An arginine, its positive charge set beside a patch of nonpolar side chains, marked the binding site on the target, an HPr domain-containing protein. The binder was a helical minibinder of 93 residues. All structures and outcomes here were computed by a predictive model, and none was measured in an experiment.

Target sequence: MTPFADTDDEDGELPPVPEGASARDLPIINRRGLHARASAKFVQTVEKFGSEVTVSRGGETVGGRSIMGLLTLGAAQGTSIRVTALGPDQDSCMEAITALLANRFGEDE

Starting binder: SPLDAYIDREIAKLQAMASKYDKMNLKTREEVLREKKKVEDAIDAFMFKVVELVDDDKKVERVIKRLAIVYLRTVRIARAKRRKVRAEAAARQ

A model of the two together, with the target as the first chain:
Amino acid sequence: MTPFADTDDEDGELPPVPEGASARDLPIINRRGLHARASAKFVQTVEKFGSEVTVSRGGETVGGRSIMGLLTLGAAQGTSIRVTALGPDQDSCMEAITALLANRFGEDE
Amino acid sequence: SPLDAYIDREIAKLQAMASKYDKMNLKTREEVLREKKKVEDAIDAFMFKVVELVDDDKKVERVIKRLAIVYLRTVRIARAKRRKVRAEAAARQ
């Protein structure tokens, strides 16, 4: 039986921002927040680029190419997410993500 | 409905994938994470289909809740397997 003292601390810590990566804290401004359709649009945007993307909130970090991962962050309206991008097109990727969130994922509210 | 039956069958396939993963005897961290990713990728692929096929947002949310159960189970399985691999590696030193 594995002792409780051997619980996996890896799930409770934010990884450091990778050296050389772009990073931004972006507000969630659409009413429904990072719900299923918004998360799908986030992933679709990231998939246009070759950069590795992570998204973090509340001590949790998920991959930017996973709808279910993004949903687990629980990023409601009025919260912020930290986005990192690392790769040859990281600046263009970050600008596209910034624009998507600023446009409320294309939602009217 | 045919759509409901399809969704039920696809979720059952994902549940079976998680169960198969749970039963694997994996020896390295890399193997644990590779097999975890296969289950996660299958869940994400189906989520894209649900968002595209289902117009009713409340129905999408209900399906998401069912998928979240499979996803969280997969995460718990992976966590337990990583602890086992670490303990076994330490014992071999």

At the start, binder Asp57 formed salt bridges with that arginine, Arg37, and with target Arg32. Binder Asp44 hydrogen-bonded to target Ser66 and the backbone of Ile67 and Met68, while binder Met47, Phe48, Ile64, Leu67 and Tyr71 covered mostly nonpolar surface. Each variant was made from the template, meaning the best design up to that point.

Binding was first examined for Val51 to Leu, in the binder's second helix, and the prediction was a gain over the start. Valine had offered target Arg37 only a backbone hydrogen bond. Leucine kept that bond and also rested against target Ala36 and Arg37, and the binder shifted its position. The longer side chain probably reached surface that valine could not. This variant became the template.

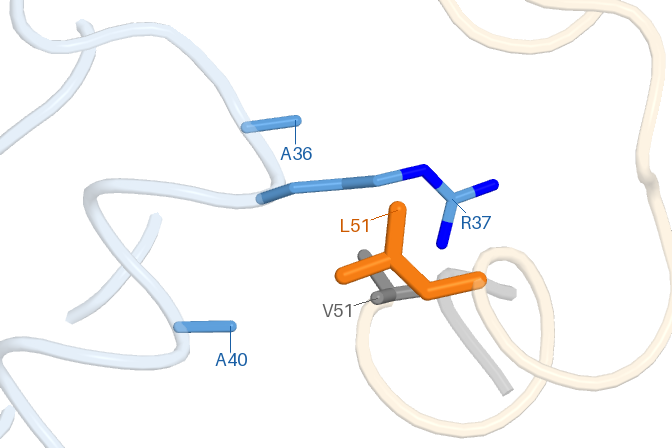
Val51 to Leu, with the old side chain in gray, the new one in orange, and target Ala36, Arg37 and Ala40 in blue. Each close-up shows one of several predicted models, with close polar atoms joined by dashes; the text follows the consensus of the predictions, so the two can differ.

Together, Arg29 to His, Leu51 to Tyr, Asp57 to Tyr and Arg79 to Phe were expected to weaken the complex greatly. The variant could not be placed reliably on the target. In the template, binder Arg29 had bonded to the backbone of target Asp6, and binder Arg79 had paired with target Asp9. Crowding at position 51 and loss of the Asp57 salt bridges were plausible causes, but no replacement was isolated.

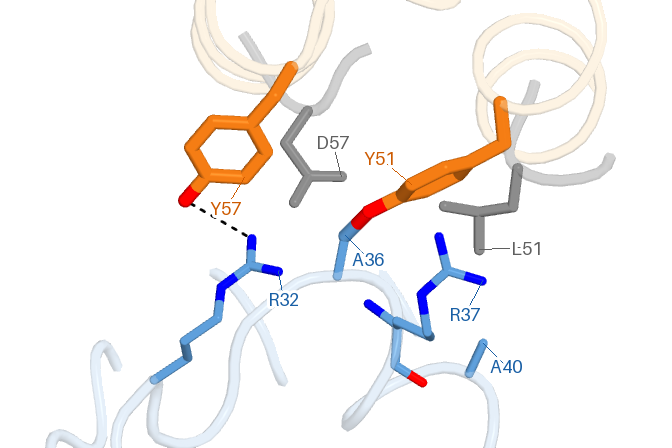
Leu51 to Tyr and Asp57 to Tyr, with target Arg32, Ala36, Arg37 and Ala40.

For Met47 to Val, Asp57 to Glu, Val60 to Tyr and Tyr71 to Gln, the computed verdict was a probable large impairment. Glu57 kept the salt bridges, Val47 touched target Ile67 and Met68, and Tyr60 lay against target Ala36 and Arg37. Gln71, however, held only target Met68, where tyrosine had also covered Gly69 and Thr72. Losing the ring may have mattered, though any of the four could have contributed.

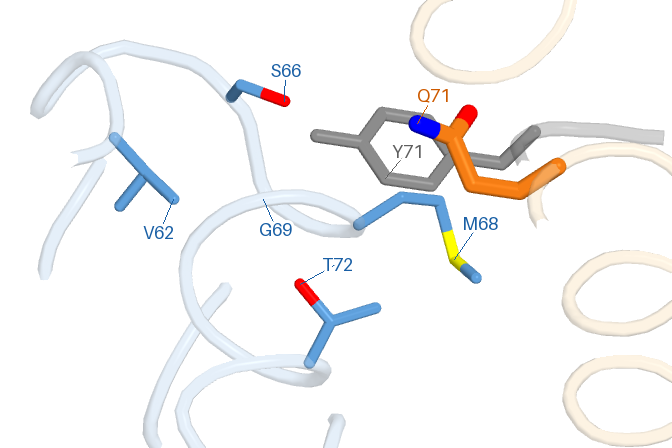
Tyr71 to Gln, with target Met68, Gly69 and Thr72.

The Leu51 to Glu variant's predicted affinity was, seemingly, far lower than the template's. No dependable bound arrangement emerged, so there were no new contacts to read. Although target Arg37 was close, an acid was presumably a poor substitute for leucine's nonpolar contact with it and Ala36, since burying a charge means stripping away its water.

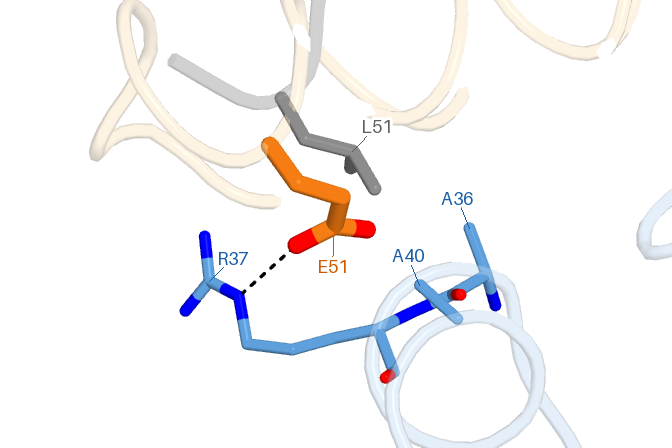
Leu51 to Glu, with target Ala36, Arg37 and Ala40.

Modelled binding for Asp57 to Trp, in the third helix, showed a loss relative to the template. Tryptophan leaned on target Arg37 but could not replace aspartate's salt bridges to Arg32 and Arg37, and binder Leu51 lost its hold on Arg37 too. These target arginines appeared to prefer a negative charge here to a large ring.

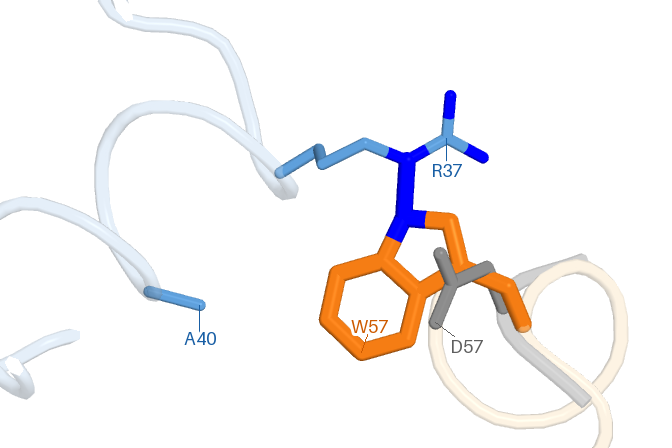
Asp57 to Trp near target Arg37 and Ala40, with the old binder laid onto the new pose.

Leu51 to Gly was expected to weaken the complex severely. The prediction gave no trustworthy placement for the binder. Glycine has no side chain to cover target Ala36 and Arg37, and it also tends to loosen helices. Alongside the valine and glutamate results, this suggested that the position needed nonpolar bulk of about leucine's size.

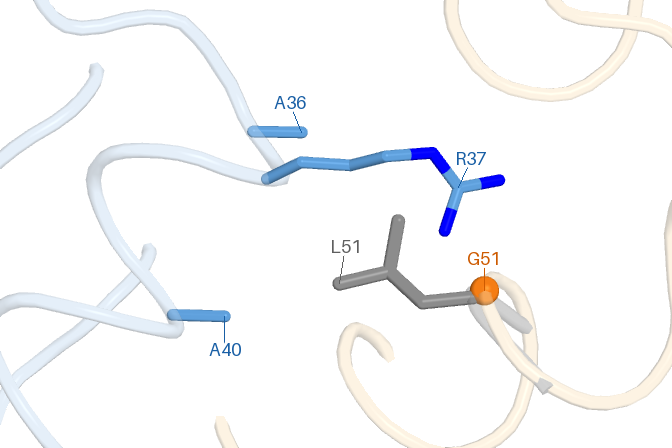
Leu51 to Gly near target Ala36, Arg37 and Ala40, with the variant laid onto the earlier design's pose.

Ile64 to Leu, in the third helix, came out of the calculation as a probable impairment. Both side chains touched target Ala36 and Leu71, so the local contacts did not explain the result. Elsewhere, binder Arg79 lost its salt bridge to target Asp9, with no evident link to the replacement.

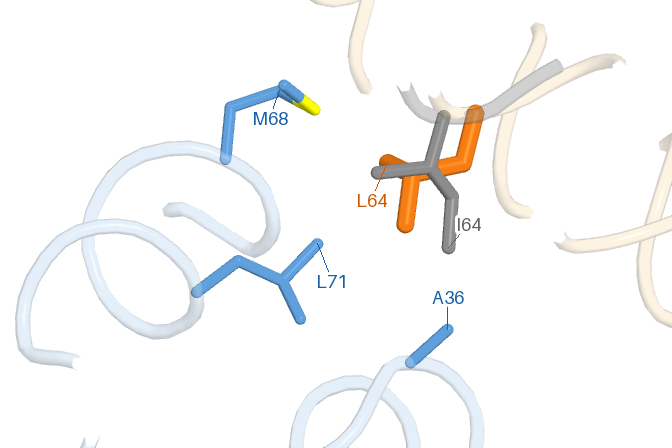
Ile64 to Leu, with target Ala36, Met68 and Leu71.

With Arg82 to Leu, predicted affinity seemed about the same as the template's. Arginine, late in the third helix, had hydrogen-bonded to the backbone of target Thr7, whereas leucine only grazed target Asp6. That bond to the target's acidic loop was apparently dispensable. The template was kept.

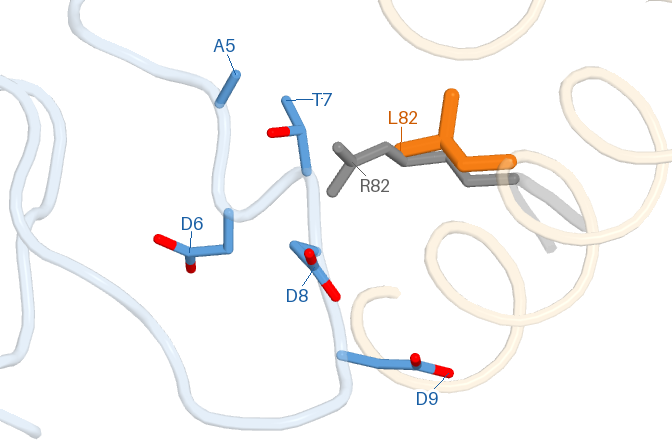
Arg82 to Leu, with the target stretch from Ala5 to Asp9.

When binding was computed for Arg86 to Ser, the result was near parity with the template, which stayed in place. This third-helix arginine had no lasting contact with the target, and serine scarcely reached target Asp8. The bridge from binder Arg79 to target Asp9 disappeared here too, making it an unlikely explanation for the Ile64 to Leu result.

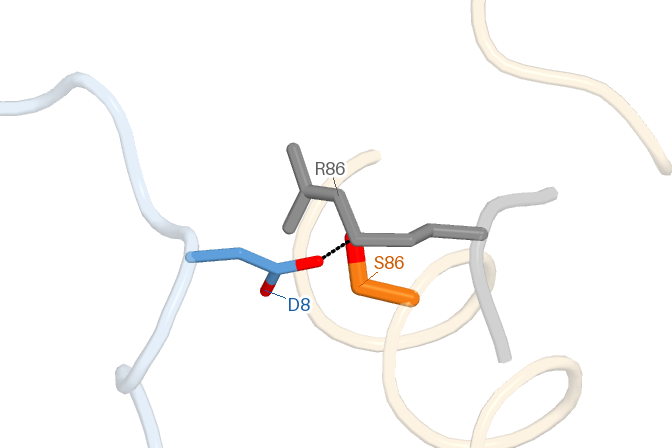
Arg86 to Ser, with target Asp8.

Leu33 to Gly, in the second helix, was expected to leave the complex about as strong as before. Leucine's contact with target Ala5 gave way to a faint touch on Asp6, while binder Lys36 and Arg82 gained salt bridges to that aspartate. Either the changes offset each other or this region counted for little. The replacement was not carried forward.

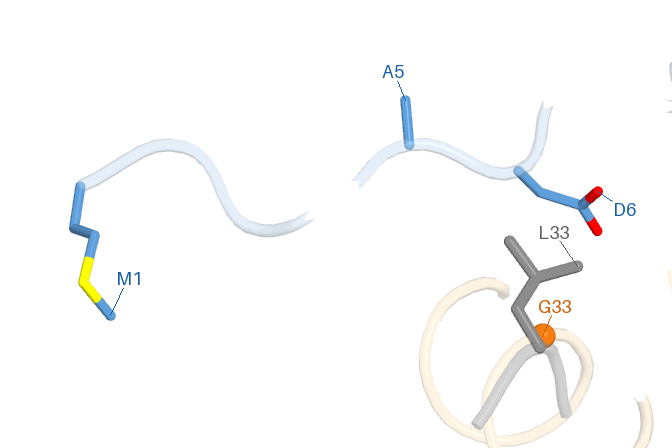
Leu33 to Gly, with target Met1, Ala5 and Asp6.

For Glu40 to Val, also in the second helix, the prediction was a probable large improvement. Glutamate had made no stable contact and valine merely brushed target Ser66, so direct packing explained little. Elsewhere, binder Lys36 paired with target Asp8, binder Arg79 switched from target Asp9 to Glu60, and binder Asp44 regained a hydrogen bond to target Ser66 that had been lost with Val51 to Leu. Removing a negative charge may have eased the approach to an acidic target. This variant became the template.

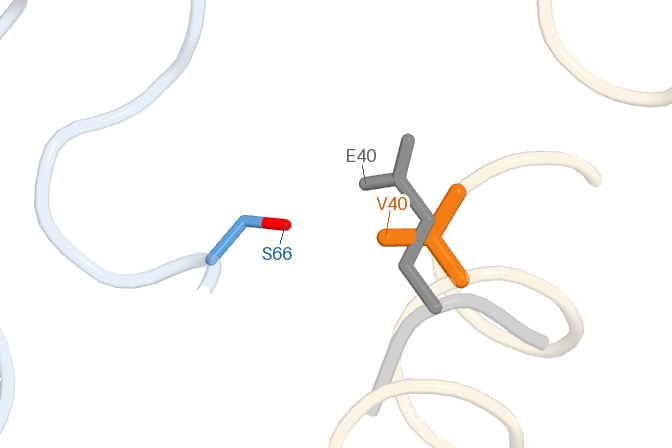
Glu40 to Val, with target Ser66.

The variant combining Leu33 to Phe, Asp44 to Glu, Arg79 to Lys and Arg86 to Met seemingly had lower modelled affinity than the template. Phe33 still touched target Asp6, and Glu44 preserved the hydrogen bonds to target Ser66, Ile67 and Met68. Position 79 traded target Glu60 for Asp11, while the salt bridges from binder positions 86 and 36 to target Glu10 and Asp8 vanished. The cost could have come from these charge pairs or from fitting a longer acid at position 44.

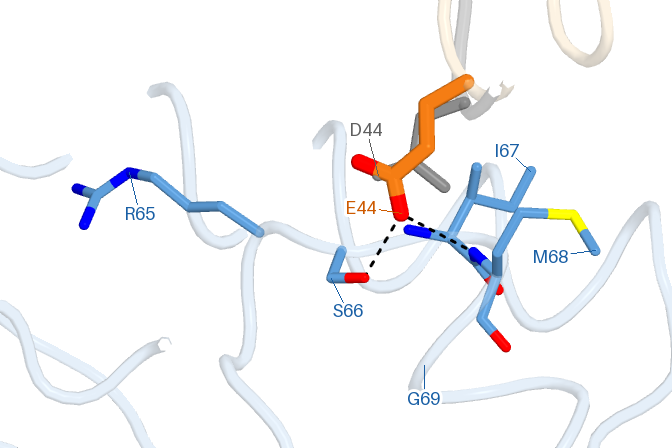
Asp44 to Glu, with target Ser66, Ile67 and Met68.

Binding was next modelled for Ala68 to Gly, in the binder's third helix, and the result was a loss. Alanine had lightly touched target Met68 and Thr72, and glycine skimmed only the methionine. Binder Lys36 also lost target Asp8, and binder Asp44 no longer nestled against target Ile67. Alanine's methyl group may have helped by steadying the helix.

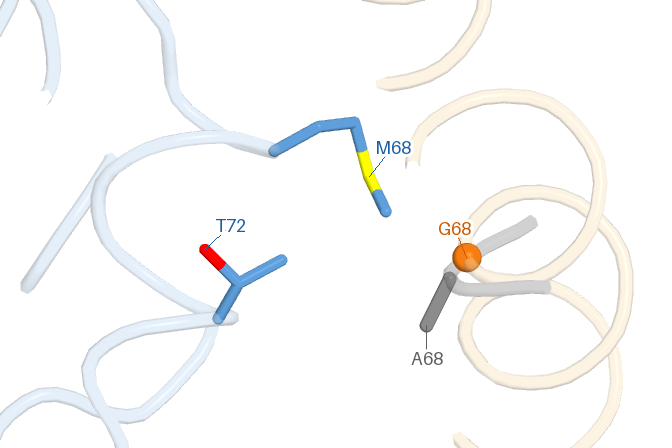
Binder Ala68 to Gly, with target Met68 and Thr72.

Arg29 to Tyr, Val40 to Leu, Phe48 to Leu and Ile64 to Asp were jointly expected to leave binding essentially unchanged. Positions 29 and 40 gave up only marginal contacts. Leu48 retained target Ile67 but lost the ring's reach to Ala40, Val43 and Gln44, and Asp64 sat against target Leu71 as isoleucine had. The contacts did not explain why reduced packing and an acid beside a leucine were tolerated. The template was retained.

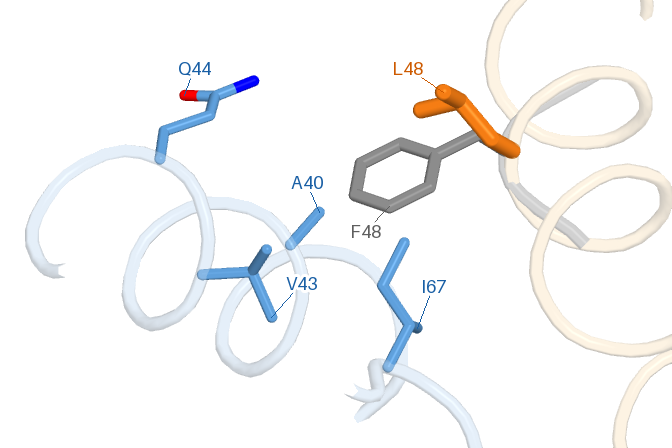
Phe48 to Leu, with target Ala40, Val43, Gln44 and Ile67.

Leu33 to Asp was computed to be a probable wash and was not adopted. Leucine had lain against target Asp6, and aspartate found no regular partner. Since glycine had been tolerated as well, this side chain appeared to contribute little.

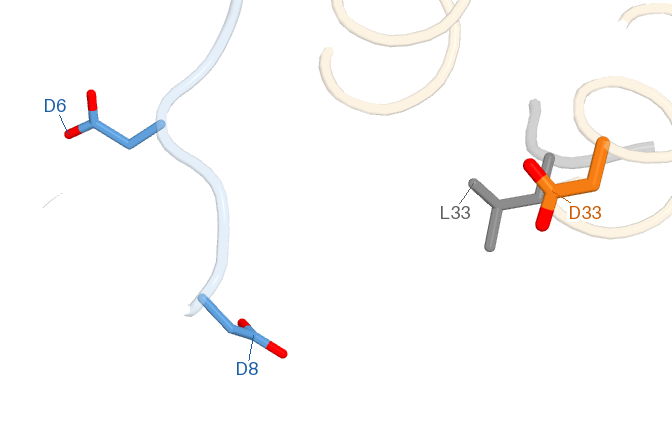
Leu33 to Asp, with target Asp6 and Asp8.

For Tyr71 to Thr, predicted affinity appeared far lower than the template's. From the third helix, tyrosine had spanned target Met68, Gly69 and Thr72. Threonine met target Phe4 instead, the binder moved, and binder Leu72 lost contact with target Thr72. A short, branched side chain probably could not cover the same surface, a reading that also fitted the earlier variant containing Gln71.

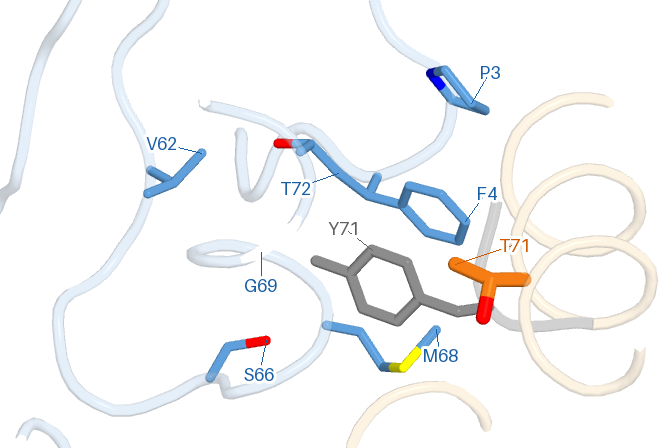
Tyr71 to Thr, with target Phe4, Met68, Gly69 and Thr72.

Computed binding for Ile43 to Leu, Ile64 to Ala, Val70 to Leu and Arg82 to Lys showed a gain over the template. Position 43 still only grazed target Met68, and position 70 still had no steady partner. Ala64 touched target Leu71 more lightly than isoleucine had, while Lys82 paired with target Asp8 as well as Asp6. Binder Glu61 gained a salt bridge to target Arg32 and a hydrogen bond to the backbone of target Ala36. The small alanine may have let Glu61 approach, but no single replacement could be credited. All four were kept.

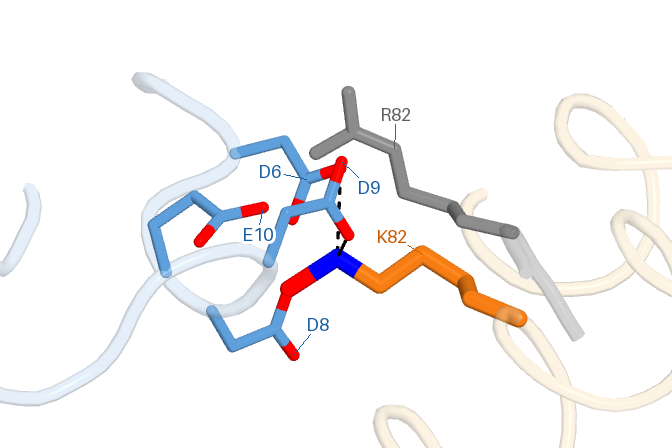
Arg82 to Lys, with target Asp6, Asp8, Asp9 and Glu10.

That variant was the best overall, with a confidently modelled interface and predicted binding far better than the start's. It carried Glu40 to Val, Ile43 to Leu, Val51 to Leu, Ile64 to Ala, Val70 to Leu and Arg82 to Lys.

Final binder: SPLDAYIDREIAKLQAMASKYDKMNLKTREEVLREKKKVVDALDAFMFKVLELVDDDKKVERVAKRLAILYLRTVRIARAKKRKVRAEAAARQ

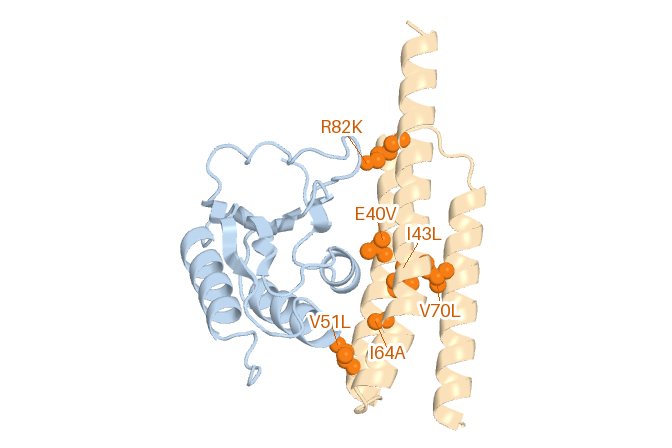
The whole final complex, with the target in pale blue, the binder in pale orange, and side chains that differ from the start as orange spheres.

The predictions favored a binder with leucine at position 51 against target Ala36 and Arg37, an acid at 57 facing target Arg32 and Arg37, and tyrosine at 71 across target Met68, Gly69 and Thr72. They also strongly preferred valine to glutamate at binder position 40. Binder Asp44, Met47 and Phe48 completed the interface around target Ile67, although none was varied alone and a variant with Leu48 held level. Alanine at 64 and the contacts of Glu61 were supported only as part of a combination, and binder positions 33, 82 and 86, near the target's acidic loop, tolerated change. The choices to avoid in the binder, as modelled, were glutamate or glycine at 51, tryptophan at 57, leucine at 64, glycine at 68, and a small polar side chain in place of the ring at 71.